User: How can a nanobody cover a helical surface where greasy side chains sit beside positively charged ones? The target is a helix-turn-helix domain-containing protein from Pseudomonadota.

Target sequence: MAQAGFFEEPSTQNCTGKPPVFKGTNNPRALRLLHLLLNRPSVSREAVDREAGCSNGPALVATLRELGLGETHLPCTRIKVIDRDGRACFPGVYYLSEPGRKAIIRQLSGVA

Starting nanobody: DVQLVESGGGLVQAGGSLGLSCAASGTDFIILLVGWYRQAPGKQREMVATSLDDDYIKYADSAKGRFTISRDNAKNTVYLQMNSLKPEDTAVYYCNYRVISANFAKYDYWGQGTQVTVSS

Structure prediction before any mutation:
């Protein structure tokens, strides 16, 4: 049986630069999007709207970027998808950079 | 739900080395902190090593310089390399994963334990 809320603070002696700092949020929709981004290699705009429970995924992404990720650590890229008729399309997907992922994890753990 | 599989324990002579591994499986969780703990007979369970990421690692004083925690995030696996083992390292070793679920509730998961025995 899992128990809630026990974190031991790691050492903070390794400071060679300024990684991104994620400010955190209590917005339930933003938290659902964070969970989606943390558990997937990338997340389409449709999936953001559907999984986060809002119809305005781009605004929610903008909120996360403003909280410290920026476009650098929460980029959008286009991927090639071939439909059943053989036509290419290039939908946008969002993903976290590795430094962005670390910043989020550190904030969630109470470090940073 | 998260399931943990520990391996790598056994009997080793003092001065020897032993590697432990602990693989986590399951869906819809985010791993925050992983660690190794140990419990010798008649004693309380104690922290040996914990890791938040590559740059945030903590060791018990008894383990520093001899034990190394590492992790493979692609495999959701944490390792403990134990070198220069002493009889006082004899214990059941447990891995621990502290995770966040989809609704951001925090949970601890523990392995069933693997015995490490160091003979003189």
């Amino acid at each position: 049986m899992a128990q809630a809320g026990f974190f031991e603070e790691p050492s903070t002696q390794n400071c060679t630069g300024k990684p991104p700092v994620f400010k955190g949020t209590n917005n339930p929709r933003a938290l659902r999007l964070l969970h989606l981004l943390l558990n997937r290699p990338s997340v389409s705009r449709e999936a953001v709207d559907r999984e986060a429970g809002c119809s305005n995924g781009p605004a929610l992404v903008a909120t996360l970027r403003e909280l410290g990720l920026g476009e650098t650590h929460l980029p959008c890229t286009r991927i090639k998808v071939i439909d059943r008729d053989g036509r290419a399309c290039f939908p946008g997907v969002y993903y976290l950079s590795e430094p962005g992922r670390k910043a989020i994890i550190r904030q969630l753990s109470g470090v940073a | 739900d998260v399931q943990l599989v520990e391996s790598g324990g056994g009997l080793v002579q003092a001065g020897g080395s032993l590697g432990l591994s602990c693989a986590a499986s399951g869906t819809d969780f985010i791993i925050l902190l992983v660690g190794w703990y140990r419990q010798a007979p008649g004693k309380q369970r104690e922290m040996v090593a914990t890791s938040l990421d590559d740059d945030y690692i903590k060791y018990a004083d008894s383990a520093k310089g001899r034990f190394t925690i590492s992790r493979d995030n692609a495999k959701n696996t944490v390792y403990l390399q134990m070198n220069s083992l002493k009889p006082e390292d004899t214990a059941v070793y447990y891995c621990n994963y502290r995770v966040i679920s989809a609704n951001f509730a925090k949970y601890d998961y523990w392995g069933q334990g693997t015995q490490v025995t160091v003979s003189s």

Reply: It has to bury nonpolar groups while leaving charges paired or in water. At the start, its CDR1 and CDR3 loops lie against target H35, L38, I105 and L108, while CDR2 aspartates pair with target R106. Numbering is sequential along each chain. Every structure, gain and loss here is computed, not measured.

User: With that as the template, what does L32M/D54R/R98K/D108N do?

Reply: It ranks far worse. In the template, binder L32 rests on target I105 and L108, and binder R98 on target F6 and F7. The mutant has no reliable pose, so any cause is an inference, but D54R puts a positive charge near target K102 and may be repelled.

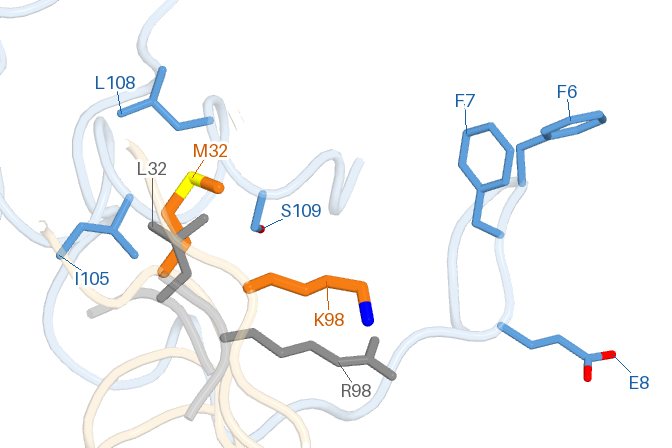
L32M and R98K are shown near target F6, F7, I105 and L108, with old side chains gray, new ones orange and target residues blue. The close-ups each come from a single predicted structure, whose polar contacts are dashed; a bond that most other predictions lack is treated as absent in the text.

User: What about F29S/L32P/L33P/K106R?

Reply: Computed binding goes down sharply, and the binder's placement becomes uncertain. Binder F29 and K106 only graze the target, whereas L32 and L33 make nonpolar contacts, the latter with target F7. Consecutive prolines remove those leucines and could distort the CDR1 backbone.

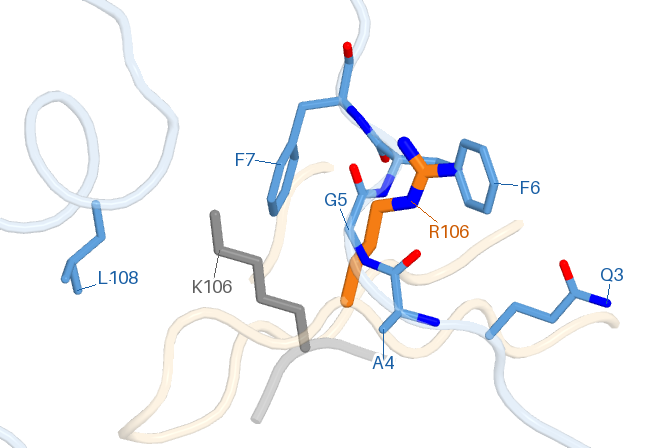
K106R is overlaid on the template's pose near target F6, F7 and L108.

User: And F29P/Y56N/I57M?

Reply: The calculation disfavors it. Binder Y56 lies against target P10 and V111, while F29 and I57 contribute little direct contact. A small, polar asparagine probably cannot replace the ring's surface, though no dependable pose shows this.

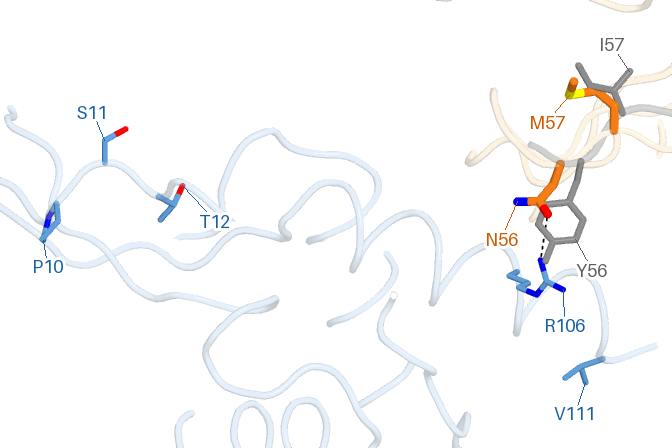
Y56N and I57M appear with target P10, R106 and V111.

User: How does K58D/I100T/Y107H/Y109P fare?

Reply: The predicted effect is strongly negative. Binder I100 leans on target L108, and threonine offers that leucine less hydrocarbon. Binder Y107 and Y109 have no stable target contacts, so replacing them may disturb CDR3 itself. The new pose is too uncertain to tell.

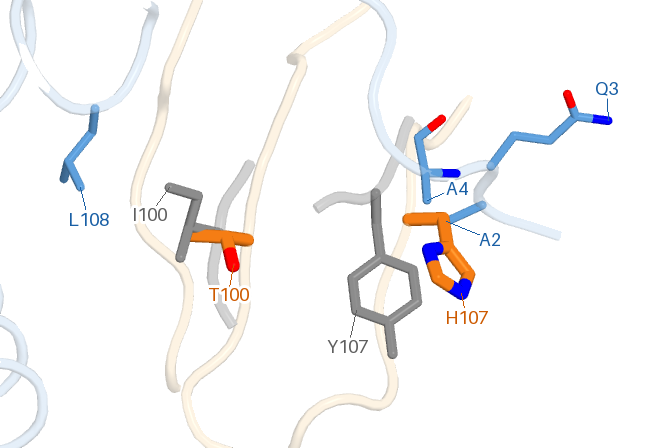
I100T and Y107H are overlaid on the template's pose near target A2, Q3 and L108.

User: What happens with I30V/I100L/S101M?

Reply: This design ranks better and becomes the template. The pose shifts, and binder residue 100 moves from target L108 to H35, where the leucine adds packing and a backbone hydrogen bond. Binder V30 still covers target H35 and L38, and M101 keeps the serine's backbone bond. Leucine's different branching may suit this spot, but no mutation is isolated.

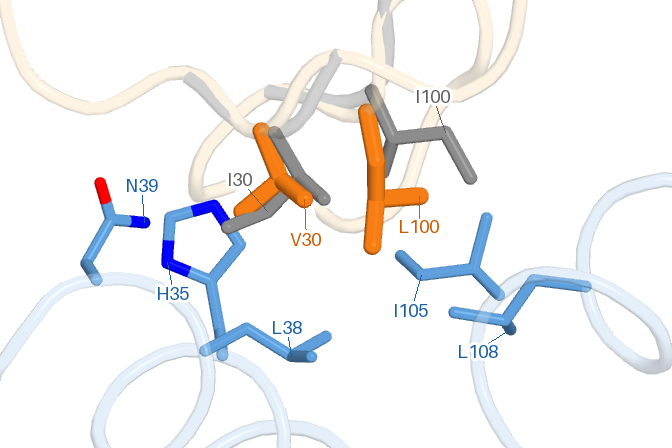
I30V and I100L are shown with target H35, L38, N39 and L108.

User: What does D28L/L32E/D55E do to that template?

Reply: Computed binding drops steeply. Binder E32 hydrogen-bonds to target S109 but gives up the leucine's packing on I105 and L108, probably a costly place for a charge. Binder E55 pairs only with target R106, whereas D55 also reaches K102. Binder L100 loses its hold on target H35 as well.

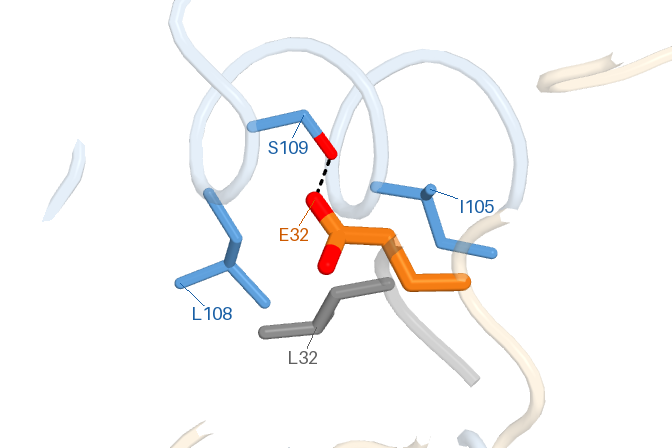
L32E is shown beside target I105, L108 and S109.

User: And L33A/D54E/F104G?

Reply: It ranks far better and is the new template. Binder E54 keeps the salt bridge to target K102, while G104 gives up the phenylalanine's packing on target L31 and R32. Binder L32 and R98 gain contacts with target S109, although D55 loses its bridge to target R106. Removing bulk may let the loops settle differently, but the contacts do not fully explain so large a gain.

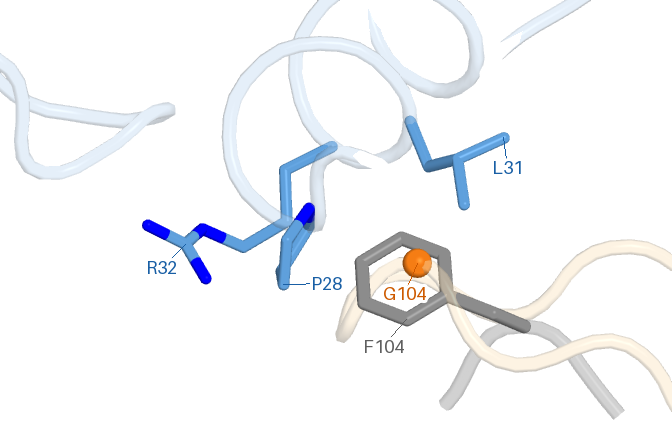
F104G appears with target P28, L31 and R32.

User: What about L52I/D53T/K58E?

Reply: It is strongly disfavored by the calculation. The binder adopts a different pose, with residue 52 moving from target R106 and V111 to I105, L108 and S109. Neutral T53 cannot keep the aspartate's salt bridge to target R106, a plausible cost. Binder residue 58 has no lasting contact either way.

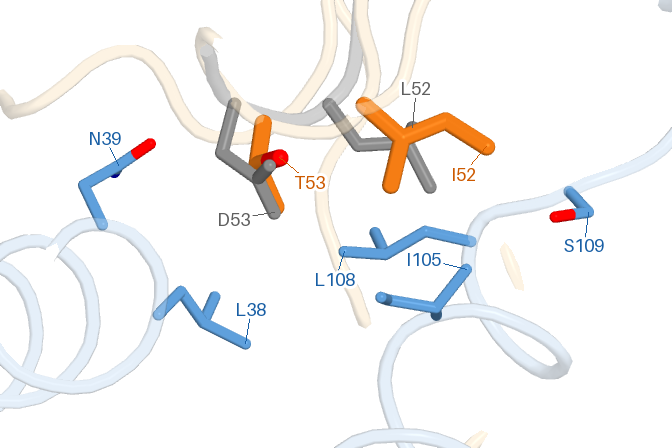
L52I and D53T are shown near target L38, I105 and L108, with the old binder overlaid on the new pose.

User: How does L52A/A102P/N103D/A105R compare?

Reply: Computed binding goes up, so these mutations join the template. Binder A52 still touches target R106 but leaves V111, and P102 stays against target H35 without the alanine's backbone bond. Binder D103 and R105 make little or no contact. The benefit may be indirect, since binder A33 now meets target S109 and binder K106 hydrogen-bonds to the backbone of target L108.

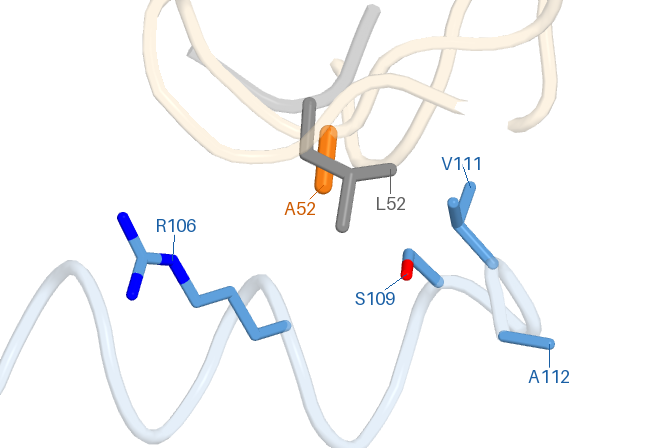
L52A is shown with target R106, S109 and V111.

User: What comes of Y56N/R98T/L100I/G104R?

Reply: The design ranks far worse and cannot be placed reliably. In the template, binder Y56 covers target R106 and V111, R98 bonds to the backbone of target S109, and L100 rests on target H35. All are altered together, and G104R may add repulsion near target R32.

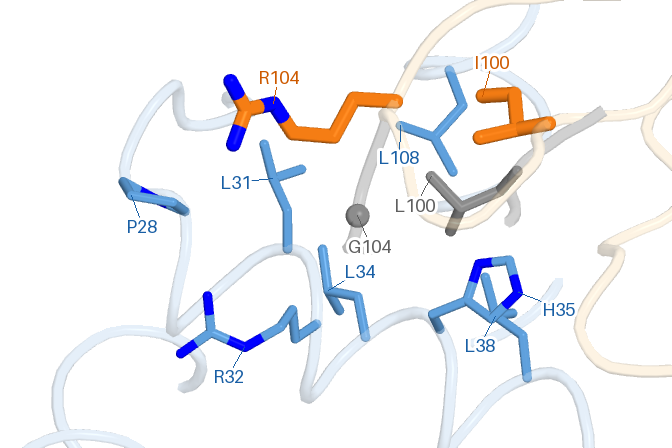
L100I and G104R appear near target L31, R32 and H35.

User: And D28Y/A33H/L100Y?

Reply: The predicted effect is negative. Binder Y100 reaches beyond target H35 to L31, L34, L38 and L108, and Y28 keeps its backbone bond. However, binder H33 and R98 let go of target S109, and V30 leaves target H35. The larger rings may fill one patch while displacing other contacts.

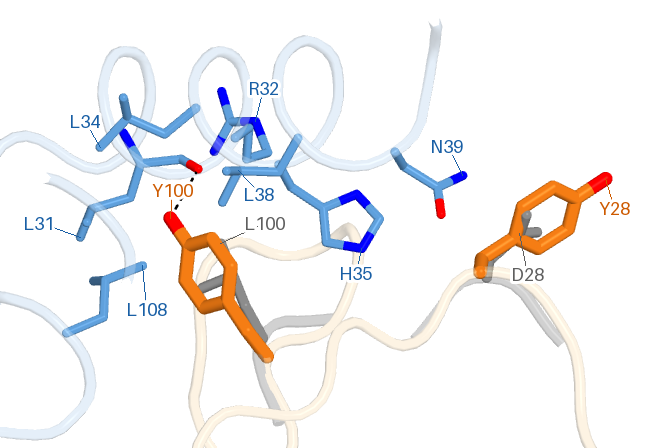
L100Y and D28Y are shown with target L31, L34, H35 and L38.

User: What does S51N/R98T/M101S/D103Q do?

Reply: Computed binding goes down. Binder T98 lacks the arginine's hydrogen bond to the backbone of target S109, presumably because it is too short. The other mutated residues hardly meet the target. Binder E54 also ends up near target E98, where like charges may repel.

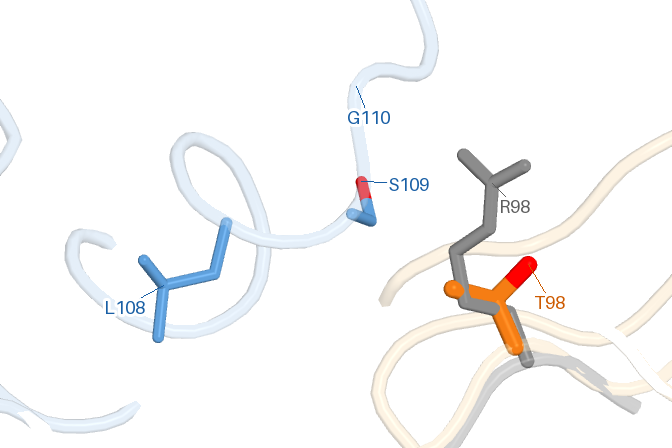
R98T is shown beside target L108, S109 and G110.

User: What about D28L/T50P/D53N?

Reply: It ranks worse. Binder N53 resembles aspartate in shape but has no charge, and the salt bridge to target R106 disappears, as does that from binder E54 to target K102. Binder L28 retains its backbone bond to target H35. Lost charge pairing is a likely cause, though P50 could also strain the strand entering CDR2.

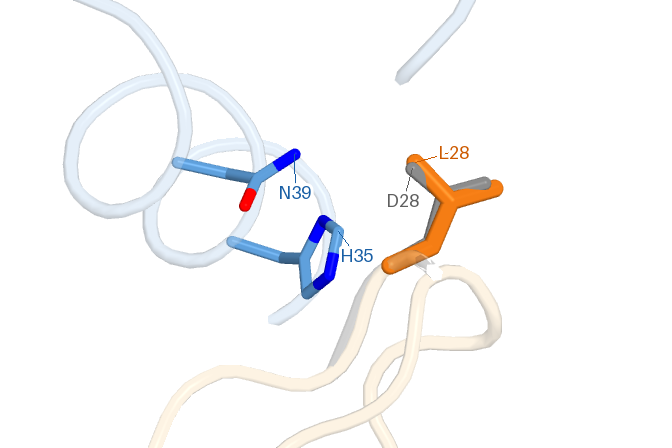
D28L appears with target H35 and N39.

User: How does V30S/T50I/Y56Q/D103Q fare?

Reply: The calculation disfavors it. Binder S30 trades packing on target H35 and N39 for hydrogen bonds to H35, and Q56 trades packing on target V111 for a bond to its backbone. Binder L32 also slips off target I105. New hydrogen bonds must compete with water and may not repay the lost nonpolar contact.

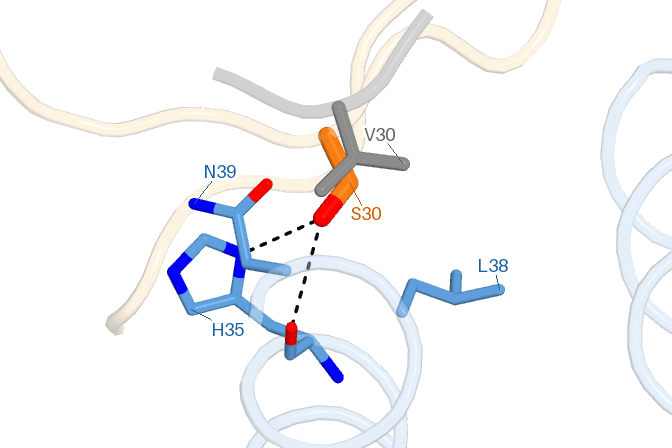
V30S is shown with target H35, L38 and N39.

User: And D28S/I31Y/D53L?

Reply: The predicted effect is large and negative. Binder L53 lies against target K102 and I105 but cannot form the aspartate's salt bridge with target R106, and binder A52 loses that arginine too. Contacts at binder positions 28 and 31 change little, which suggests that hydrocarbon is a poor substitute for the acid.

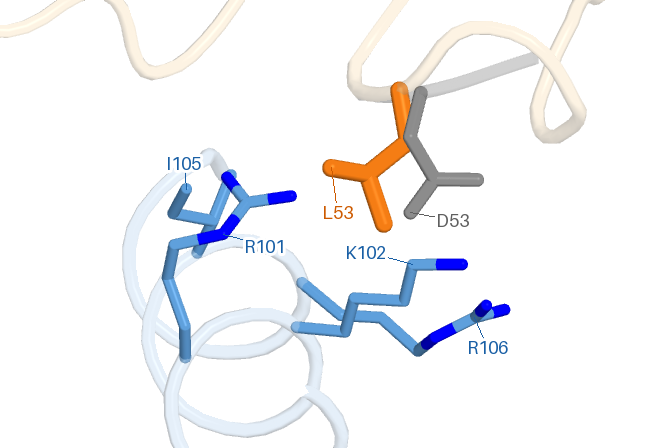
D53L appears beside target K102, I105 and R106.

User: What happens with D28T/A52D/M101L?

Reply: It ranks far worse. Binder D52 adds a salt bridge to target R106, but E54 loses its own to target K102. Binder T28 drops the backbone bond to target H35, and L32 and A33 lose packing. Another acid may crowd an already acidic loop, though its effect is not separated from the others.

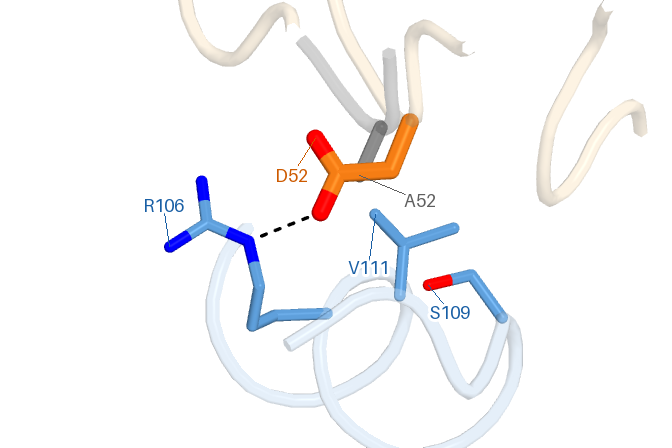
A52D is shown with target R106, S109 and V111.

User: What about F29Y/Y56D/L100F?

Reply: Computed binding falls. Binder F100 extends from target H35 across L31, L34, L38 and L108, while D56 abandons the tyrosine's contacts with target R106 and V111. Binder Y29 stays peripheral. As with Y100, binder V30 loses target H35, so an aromatic ring here may compete with CDR1.

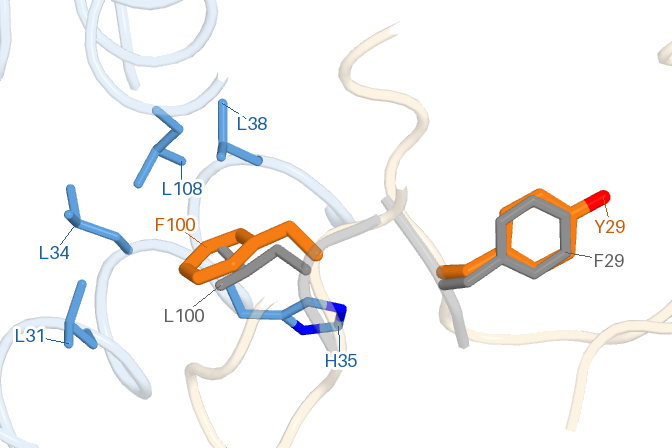
L100F and F29Y appear with target L31, L34, H35 and L38.

User: And E54D/Y56T/L100G?

Reply: It is heavily disfavored, and no trustworthy pose emerges. Binder G100 has no side chain to rest on target H35, and T56 lacks the ring that covers target R106 and V111. Binder D54 pairs with target K102 in an earlier template, so the lost packing seems the likelier cause.

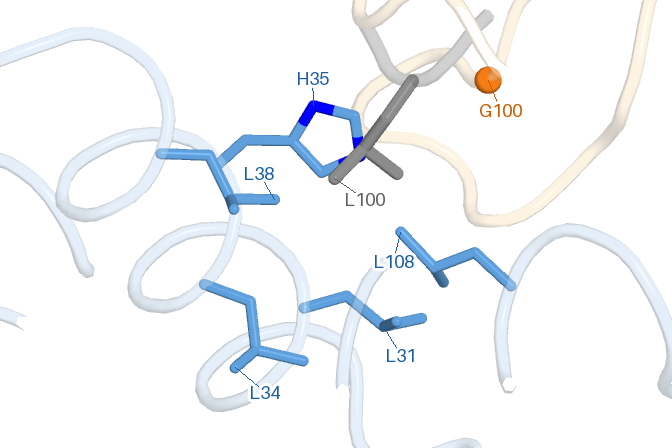
L100G is shown near target L34, H35, L38 and L108.

User: Which design ranks best overall?

Reply: The template carrying I30V/L33A/L52A/D54E/I100L/S101M/A102P/N103D/F104G/A105R, which ranks far better than the start and has a confidently predicted interface.

Its sequence: DVQLVESGGGLVQAGGSLGLSCAASGTDFVILAVGWYRQAPGKQREMVATSADEDYIKYADSAKGRFTISRDNAKNTVYLQMNSLKPEDTAVYYCNYRVLMPDGRKYDYWGQGTQVTVSS

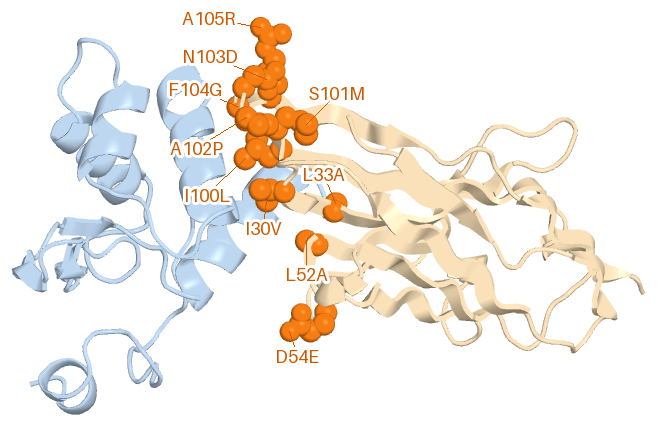
The final complex is shown with the target pale blue, the binder pale orange and the mutated side chains as orange spheres.

User: So what does this target want from a binder?

Reply: The predictions favor moderately sized nonpolar side chains against its helices: binder V30 on target H35, L38 and N39, binder L32 on target I105, L108 and S109, and binder L100 and P102 on target H35. Beside these they favor acids, with binder D53 pairing with target R106, and binder E54 and D55 with target K102. The ring of binder Y56 covers target R106 and V111, while the long donors R98 and K106 reach the target backbone at S109 and L108. Small residues at binder positions 33, 52 and 104 accompany the gains.

The predictions disfavor designs that replace binder L32, neutralize D53, remove the Y56 ring, shorten R98, or put glycine or an aromatic at position 100. Because the mutations come in groups, each preference is an inference. In these designs, extra contact at one position often fails to make up for losses across the rest of the interface.